# A nanobody against a charged and nonpolar surface of CarH

The surface that this nanobody covered on CarH, a transcriptional repressor from *Myxococcus xanthus*, was built from helices and neighbouring loops. It combined a patch of nonpolar and aromatic residues with acidic side chains and several arginines.

Target sequence: MAERTYRINIAAELAGVRVELIRAWERRYGVLTPRRTPAGYRAYTDRDVAVLKQLKRLTDEGVAISEAAKLLPQLMEGLEAEVAGRGASQDARPHAETWRESMLAATQAYDQPRVSDVLDEVLAALPPLKAFDEVLAPLLCDVGERWESGTLTVAQEHLVSQMVRARLVSLLHAAPLGRHRHGVLACFPEEEHEMGLLGAALRLRHLGVRVTLLGQRVPAEDLGRAVLALRPDFVGLSTVASRSAEDFEDTLTRLRQALPRGLPVWVGGAAARSHQAVCERLAVHVFQGEEDWDRLAGT

Starting nanobody sequence: QLQLVESGGGLVQPGGSLRLSCAASGFTFSNYAMSWVRQPHGKGLEYIAKISDHTGKTYYSDSVKGRFTISRDNAKNTLYLQMNSLKPEDTAMYYCARDKYYWLQNVMEHKGQGTQVTVSS

In silico complex, binder last:
Amino acid sequence: MAERTYRINIAAELAGVRVELIRAWERRYGVLTPRRTPAGYRAYTDRDVAVLKQLKRLTDEGVAISEAAKLLPQLMEGLEAEVAGRGASQDARPHAETWRESMLAATQAYDQPRVSDVLDEVLAALPPLKAFDEVLAPLLCDVGERWESGTLTVAQEHLVSQMVRARLVSLLHAAPLGRHRHGVLACFPEEEHEMGLLGAALRLRHLGVRVTLLGQRVPAEDLGRAVLALRPDFVGLSTVASRSAEDFEDTLTRLRQALPRGLPVWVGGAAARSHQAVCERLAVHVFQGEEDWDRLAGT
Amino acid sequence: QLQLVESGGGLVQPGGSLRLSCAASGFTFSNYAMSWVRQPHGKGLEYIAKISDHTGKTYYSDSVKGRFTISRDNAKNTLYLQMNSLKPEDTAMYYCARDKYYWLQNVMEHKGQGTQVTVSS
Repeated sequence: MAERTYRINIAAELAGVRVELIRAWERRYGVLTPRRTPAGYRAYTDRDVAVLKQLKRLTDEGVAISEAAKLLPQLMEGLEAEVAGRGASQDARPHAETWRESMLAATQAYDQPRVSDVLDEVLAALPPLKAFDEVLAPLLCDVGERWESGTLTVAQEHLVSQMVRARLVSLLHAAPLGRHRHGVLACFPEEEHEMGLLGAALRLRHLGVRVTLLGQRVPAEDLGRAVLALRPDFVGLSTVASRSAEDFEDTLTRLRQALPRGLPVWVGGAAARSHQAVCERLAVHVFQGEEDWDRLAGT
Repeated sequence: QLQLVESGGGLVQPGGSLRLSCAASGFTFSNYAMSWVRQPHGKGLEYIAKISDHTGKTYYSDSVKGRFTISRDNAKNTLYLQMNSLKPEDTAMYYCARDKYYWLQNVMEHKGQGTQVTVSS
């Protein structure tokens, strides 16, 4: 696979260094030797971005650029050894925090083009499940908590969640169709939060499960009719919004009663974990952790 | 390497109190939601409480809501569970867990070795 390169404006953004400063450092101190394309523009590698980050760190700490340049050979040797020892998935973690911070800042500023650009970077750099697990899901949780506390407005939350949703739907359409087991996924009645359901669908598709995604606000009777027609191997339900124990039990009872007695029913989301005893009484499985994916997928 | 070490368990009478601690190392503690789960003898894991990584927002299962309080000290990389009004039904091995974002909400990724809590007269 060809080495990834960046134009100078992207390299500047990734390293947090102004374009004119990159040009000055390159010209005056020879710290970078980026290749030129046939079109004549500079092409910066990931190594070049790492060099820029080290120079920024040192100069922010008060080290003169001429002295920082002298330190580079040793610093880059150490960084190359660390990268060689970590593997590809470890390289994504520092970027995941940076991407989330960039998207949050762009969301606060209502900067939709910037949110879009960062989302595109994430999805180009990471496999779909890692992008969801390490960047998108934590971002959505953080945004939701900030909205609830008043640090973000409804409009800011909607801006970012709609953009993430569009990308998740696109990823889901591109995912393998799945050829064994069939799951029907839906949110609880009155549940409007769909993102975790989309993430679950994406993961199940990558585990080879066929997924019929019914989405949000599906009444229990309608779910029951769909299940009778589709004859799935299981139903997965999502419930995120806080509910009283009484409301949760009433709702889950209606759902269980609308579904065949022998059909496995799984529920995920924060409300499900909070009401685990109710789920057990109604013979509904609560999604708890990583090993449950294998049980759900029959693998 | 990632470690979660629970402590503070013991024998207590019904109505009593205990405070559990979980020392975390090998990861950036402040970047992760953390939870407590428990396992009564011969039974499966039961979720108790969660505390988020950014806002400090807390969530509780019905079985402990109003009696238990989860908290964290990011400077000390320590998670806490204050348990009040303890009942014999609270008898279990208690585990601290680091959560991962699946299915809409955090789910347990790693847990420690546990600390035993026994509530009996």

All structures and binding outcomes here were predicted by computer, not measured. Residues are numbered sequentially along each chain, without an antibody numbering scheme, and every mutation was in the binder.

## The helical face and the binder's loops

The first variant combined N to H at position 31, Y to D at position 32 and M to Q at position 108. Predicted binding was about the same, and the starting design was kept. Binder N31 had hydrogen-bonded to target E97, whereas H31 only grazed the surface, and the backbone hydrogen bond from position 108 to target Q288 disappeared. The binder shifted and reached target E97 through its S52 and D53, which may have offset the losses.

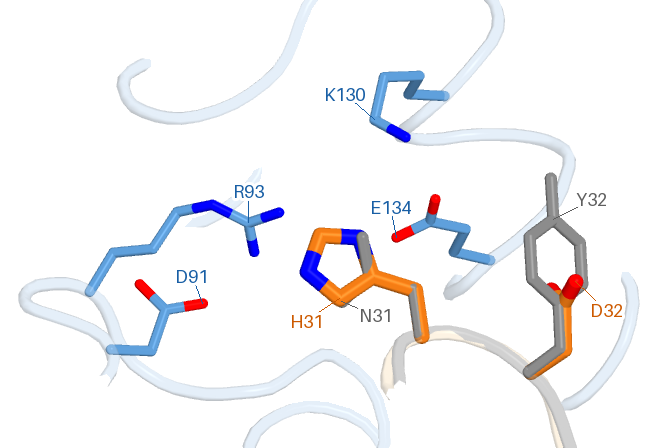
N to H at position 31 and Y to D at position 32, with the old binder laid onto the new pose, old side chains in gray, new ones in orange and target D91, R93, K130 and E134 in blue. These views use one predicted model apiece and draw its polar contacts as dashes; the text goes by what most predictions agree on, which may be fewer bonds.

With T to R at position 55 and Y to F at position 102, the modelled interface deteriorated. Binder T55 had hydrogen-bonded to target E145, and binder Y102 to target E290. Both mutations removed a hydroxyl group, a plausible cost, but the variant could not be placed reliably enough to confirm this.

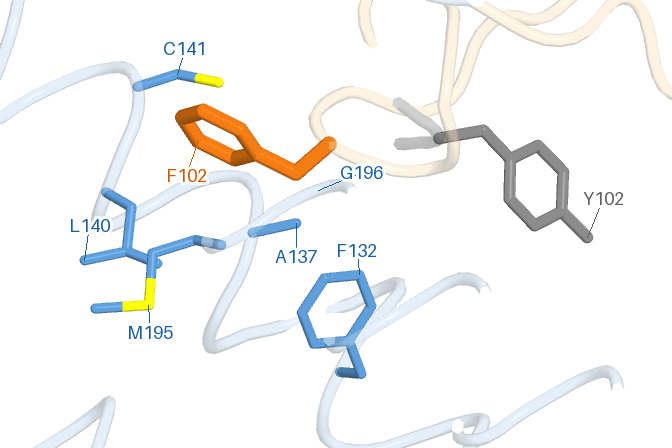
Y to F at position 102, with the old binder laid onto the new pose, beside target F132, A137, L140, C141, M195 and G196.

Changing N to R at position 31, M to E at position 108 and E to S at position 109 left expected affinity essentially level, so the start remained the best design so far. Binder R31 formed salt bridges with target E97 and E101, and binder E108 formed one with target R273. Hydrogen bonds to target Q288 and E290 were lost, perhaps cancelling the benefit of the new charge pairs.

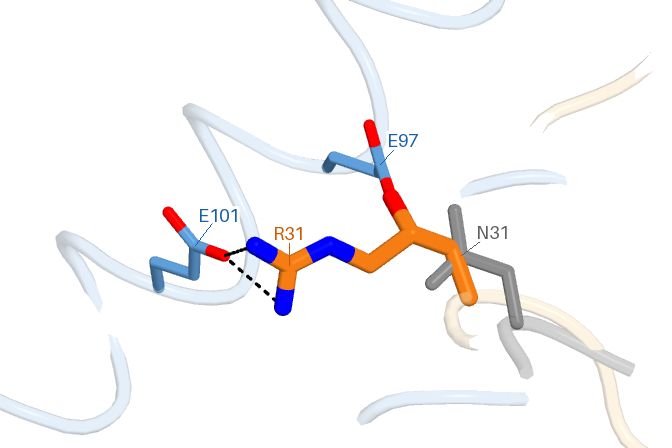
N to R at position 31, with target E97 and E101.

## Around target R273 and the aromatic patch

K to D at position 50, V to G at position 107 and E to D at position 109 together made predicted binding stronger, and all three were carried forward. Binder K50 had held a positive charge close to target R273. D50 made little contact with that arginine, but probably relieved the repulsion. Binder G107 gave up the valine's packing on target F287, Q288 and G289, while binder D109 just reached target E290. No mutation could be credited alone.

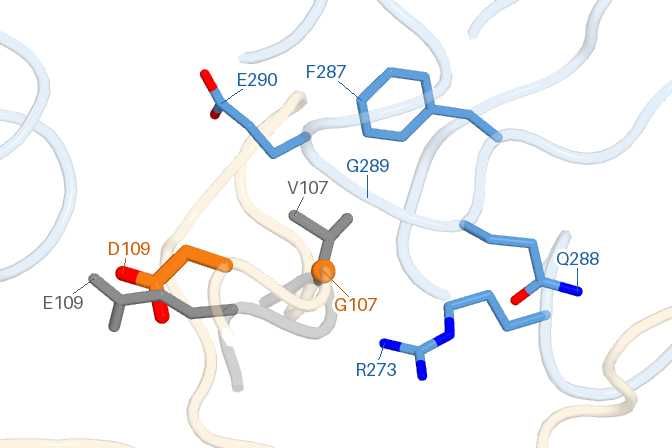
V to G at position 107 and E to D at position 109, with target R273, F287, Q288, G289 and E290.

Pairing H to Y at position 54 with N to D at position 106 was expected to reduce affinity sharply. Binder H54 had rested against target D142, and binder N106 had made a backbone hydrogen bond with target R273. The variant had no dependable pose, so the cause remained uncertain.

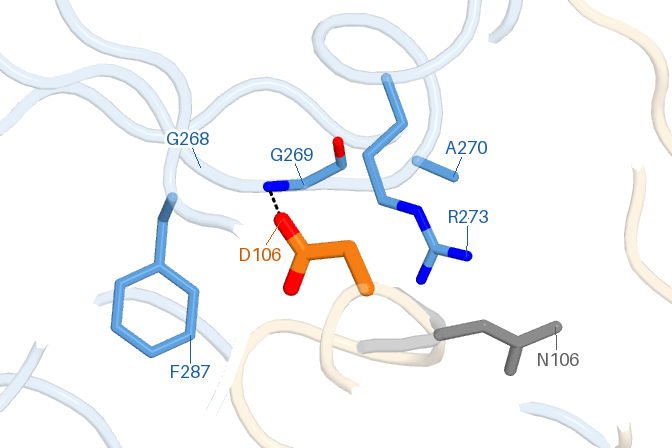
N to D at position 106, with target G268, G269, A270, R273 and F287.

W to I at position 103 and Q to L at position 105 made little difference to predicted binding and were not kept. Binder W103 had lain against target A200, S238, G268, F287 and W293. In a shifted pose, binder L105 took over most of that patch, giving up the glutamine's hydrogen bonds to the target backbone, while binder I103 met target L140 and C141. One nonpolar side chain apparently stood in for another.

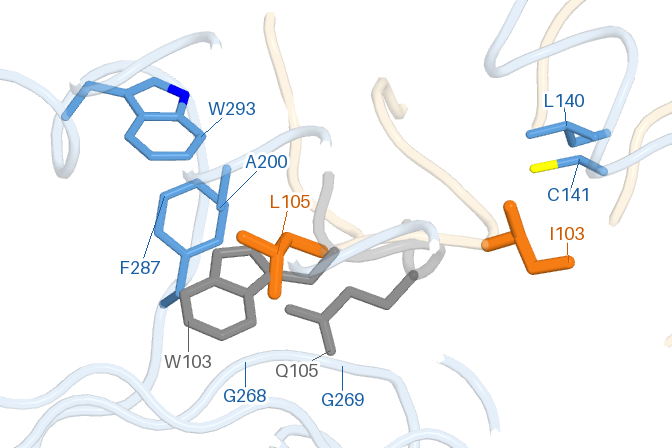
W to I at position 103 and Q to L at position 105, with the old binder laid onto the new pose, beside target L140, C141, A200, G268, G269, F287 and W293.

## Contacts at target D142 and R273

When H to Y at position 54 came with N to Y at position 106, predicted binding was weaker. Binder Y54 kept the contact with target D142 and added a hydrogen bond to target R100, and binder Y106 retained the backbone bond with target R273. These contacts did not explain the decline.

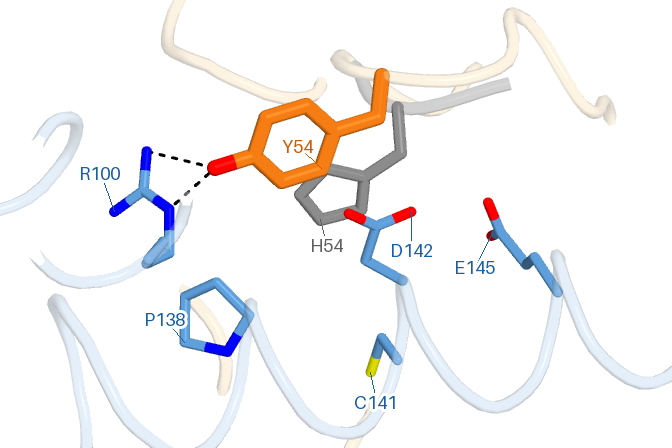
H to Y at position 54, with target R100, P138, C141, D142 and E145.

With H to K at position 54 and N to G at position 106, the modelled interface improved, giving a new best design so far. Binder K54 lay against target P138 and D142, though close to the like charge of target R100. Binder G106 lost the hydrogen bond with target R273. Lysine may have suited the largely acidic surroundings, or glycine may have let the loop settle more easily, but the two effects were not separated.

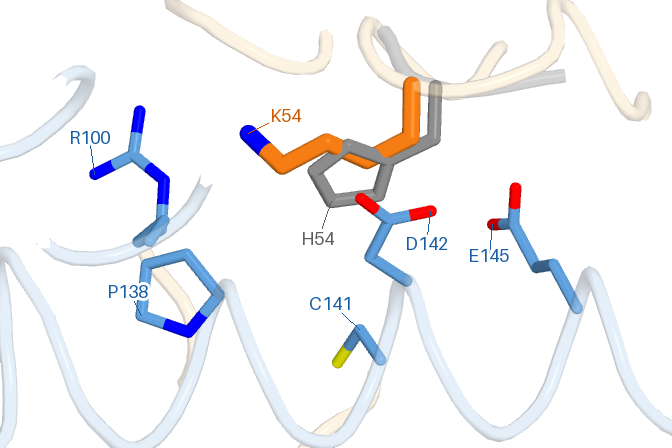
H to K at position 54, with target R100, P138, C141, D142 and E145.

## From target E290 to A270

D to K at position 109 made predicted binding much weaker. The aspartate had only brushed target E290, and the lysine packed against it, seemingly a good charge match. However, the binder shifted, losing the salt bridge from its K100 to target D133 and the backbone hydrogen bond from its L45 to target Q276. The rearrangement probably cost more than the new contacts returned.

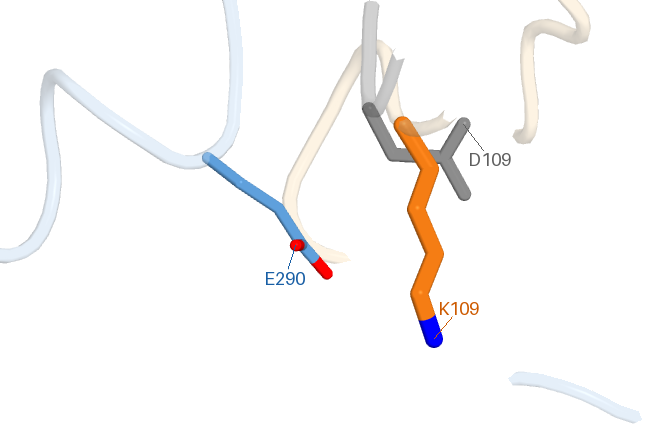
D to K at position 109, with target E290.

After W to T at position 103, expected affinity hardly moved, and tryptophan was retained. Threonine exchanged the broad packing on the aromatic patch for a backbone hydrogen bond with target A270. The pose shifted again, and new contacts from binder G26, F27 and T28 may have compensated.

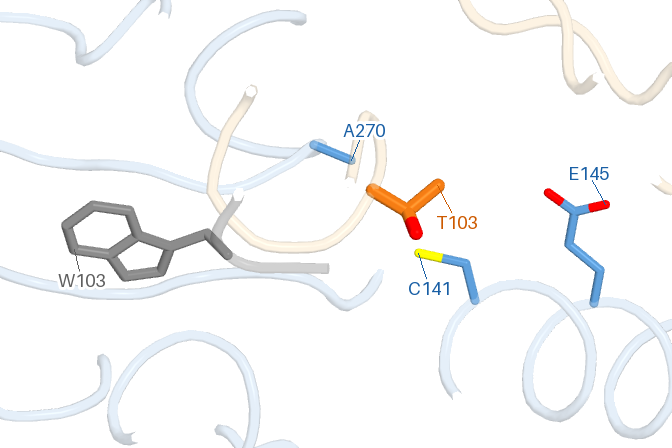
W to T at position 103, with the old binder laid onto the new pose, beside target C141, E145 and A270.

Q to R at position 105 was expected to enhance affinity greatly, and it joined the best design so far. The glutamine had simply rested on target A270. Arginine kept that contact, added a backbone hydrogen bond there and formed a salt bridge with target E145. Its length and charge apparently let it link two parts of the site. Elsewhere, binder D99 gained a salt bridge with target R273.

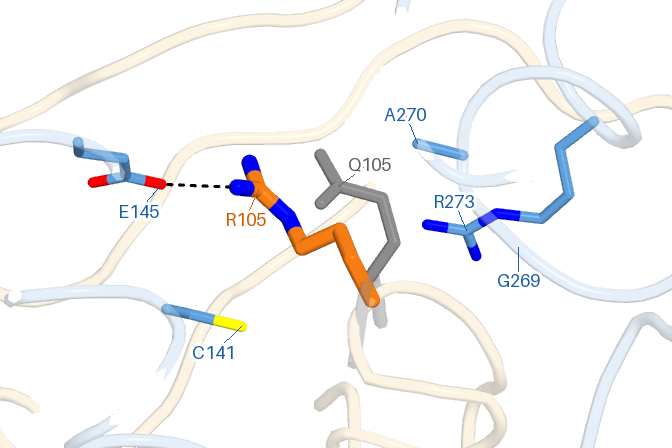
Q to R at position 105, with target C141, E145, G269, A270 and R273.

Y to I at position 59 left the modelled interface about as good as before and was not adopted. The tyrosine had packed against target A270, which the smaller isoleucine scarcely reached. Either that contact mattered little or gains elsewhere balanced it.

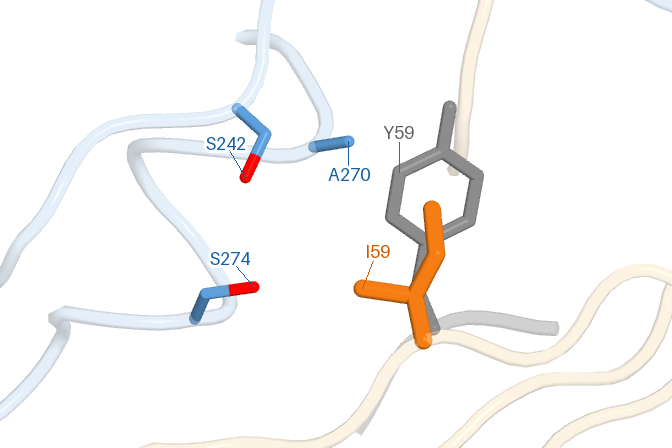
Y to I at position 59, with target S242, A270 and S274.

## Between target R273 and F287

Combining G to D at position 106 with G to Q at position 107 made the modelled interface deteriorate markedly. Both glycines had touched the target only lightly, whereas D106 engaged target R273 and Q107 lay against target F287. Yet a salt bridge that binder D50 had by then formed with target R273 was lost, suggesting that the added side chains disturbed a better arrangement.

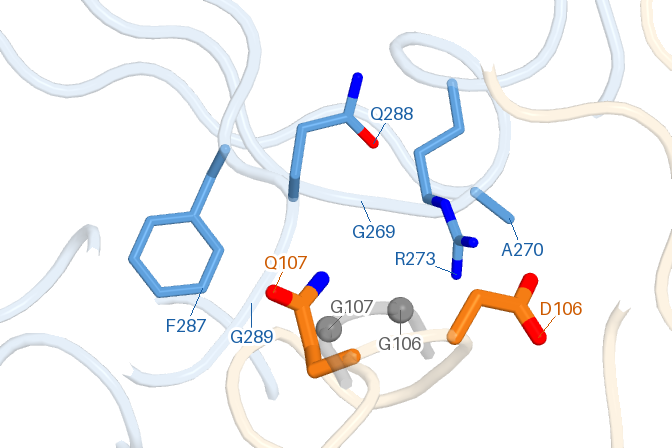
G to D at position 106 and G to Q at position 107, with target G269, A270, R273, F287, Q288 and G289.

For D to W at position 99 with G to F at position 106, predicted binding was far weaker. The variant removed an aspartate that had paired with target R273 and introduced two bulky rings. Lost charge pairing and crowding were plausible causes, but no trustworthy pose emerged to show either.

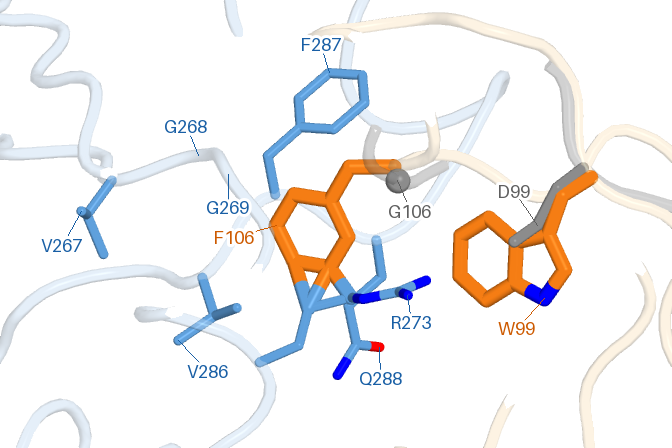
D to W at position 99 and G to F at position 106, with target V267, G268, G269, R273, V286, F287 and Q288.

## The whole interface

The best design overall was the variant that introduced R105, which also carried D50, K54, G106, G107 and D109. Its interface was modelled with confidence, and its predicted binding was far stronger than that of the start.

Final sequence: QLQLVESGGGLVQPGGSLRLSCAASGFTFSNYAMSWVRQPHGKGLEYIADISDKTGKTYYSDSVKGRFTISRDNAKNTLYLQMNSLKPEDTAMYYCARDKYYWLRGGMDHKGQGTQVTVSS

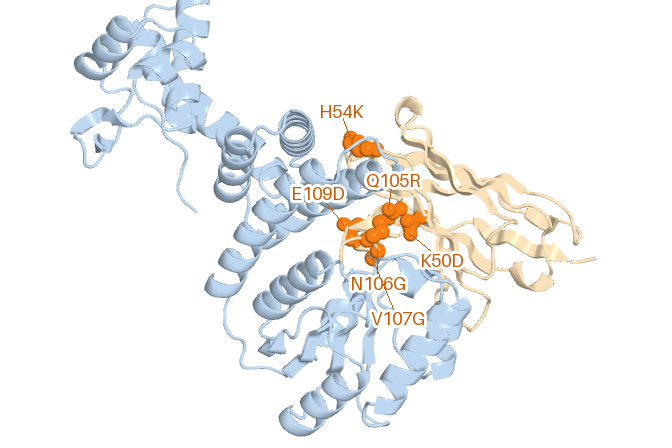
The final complex, with the target in pale blue, the binder in pale orange and side chains that differ from the start as orange spheres.

The predictions favored a long, positive side chain at binder position 105, reaching target E145, the only gain traced to a single mutation. They also favored designs with aspartates at positions 50 and 99 facing target R273, lysine at 54 and glycines at 106 and 107, although that evidence came from combined mutations. Aromatic and nonpolar residues at binder positions 101 to 104 supplied much of the packing, but W103 could be replaced with a change of pose.

The changes to avoid, by these predictions, were lysine at position 109, tyrosine at 54 alongside an acidic or aromatic 106, combinations that enlarged the two glycines, and the joint replacement of the hydroxyl-bearing T55 and Y102.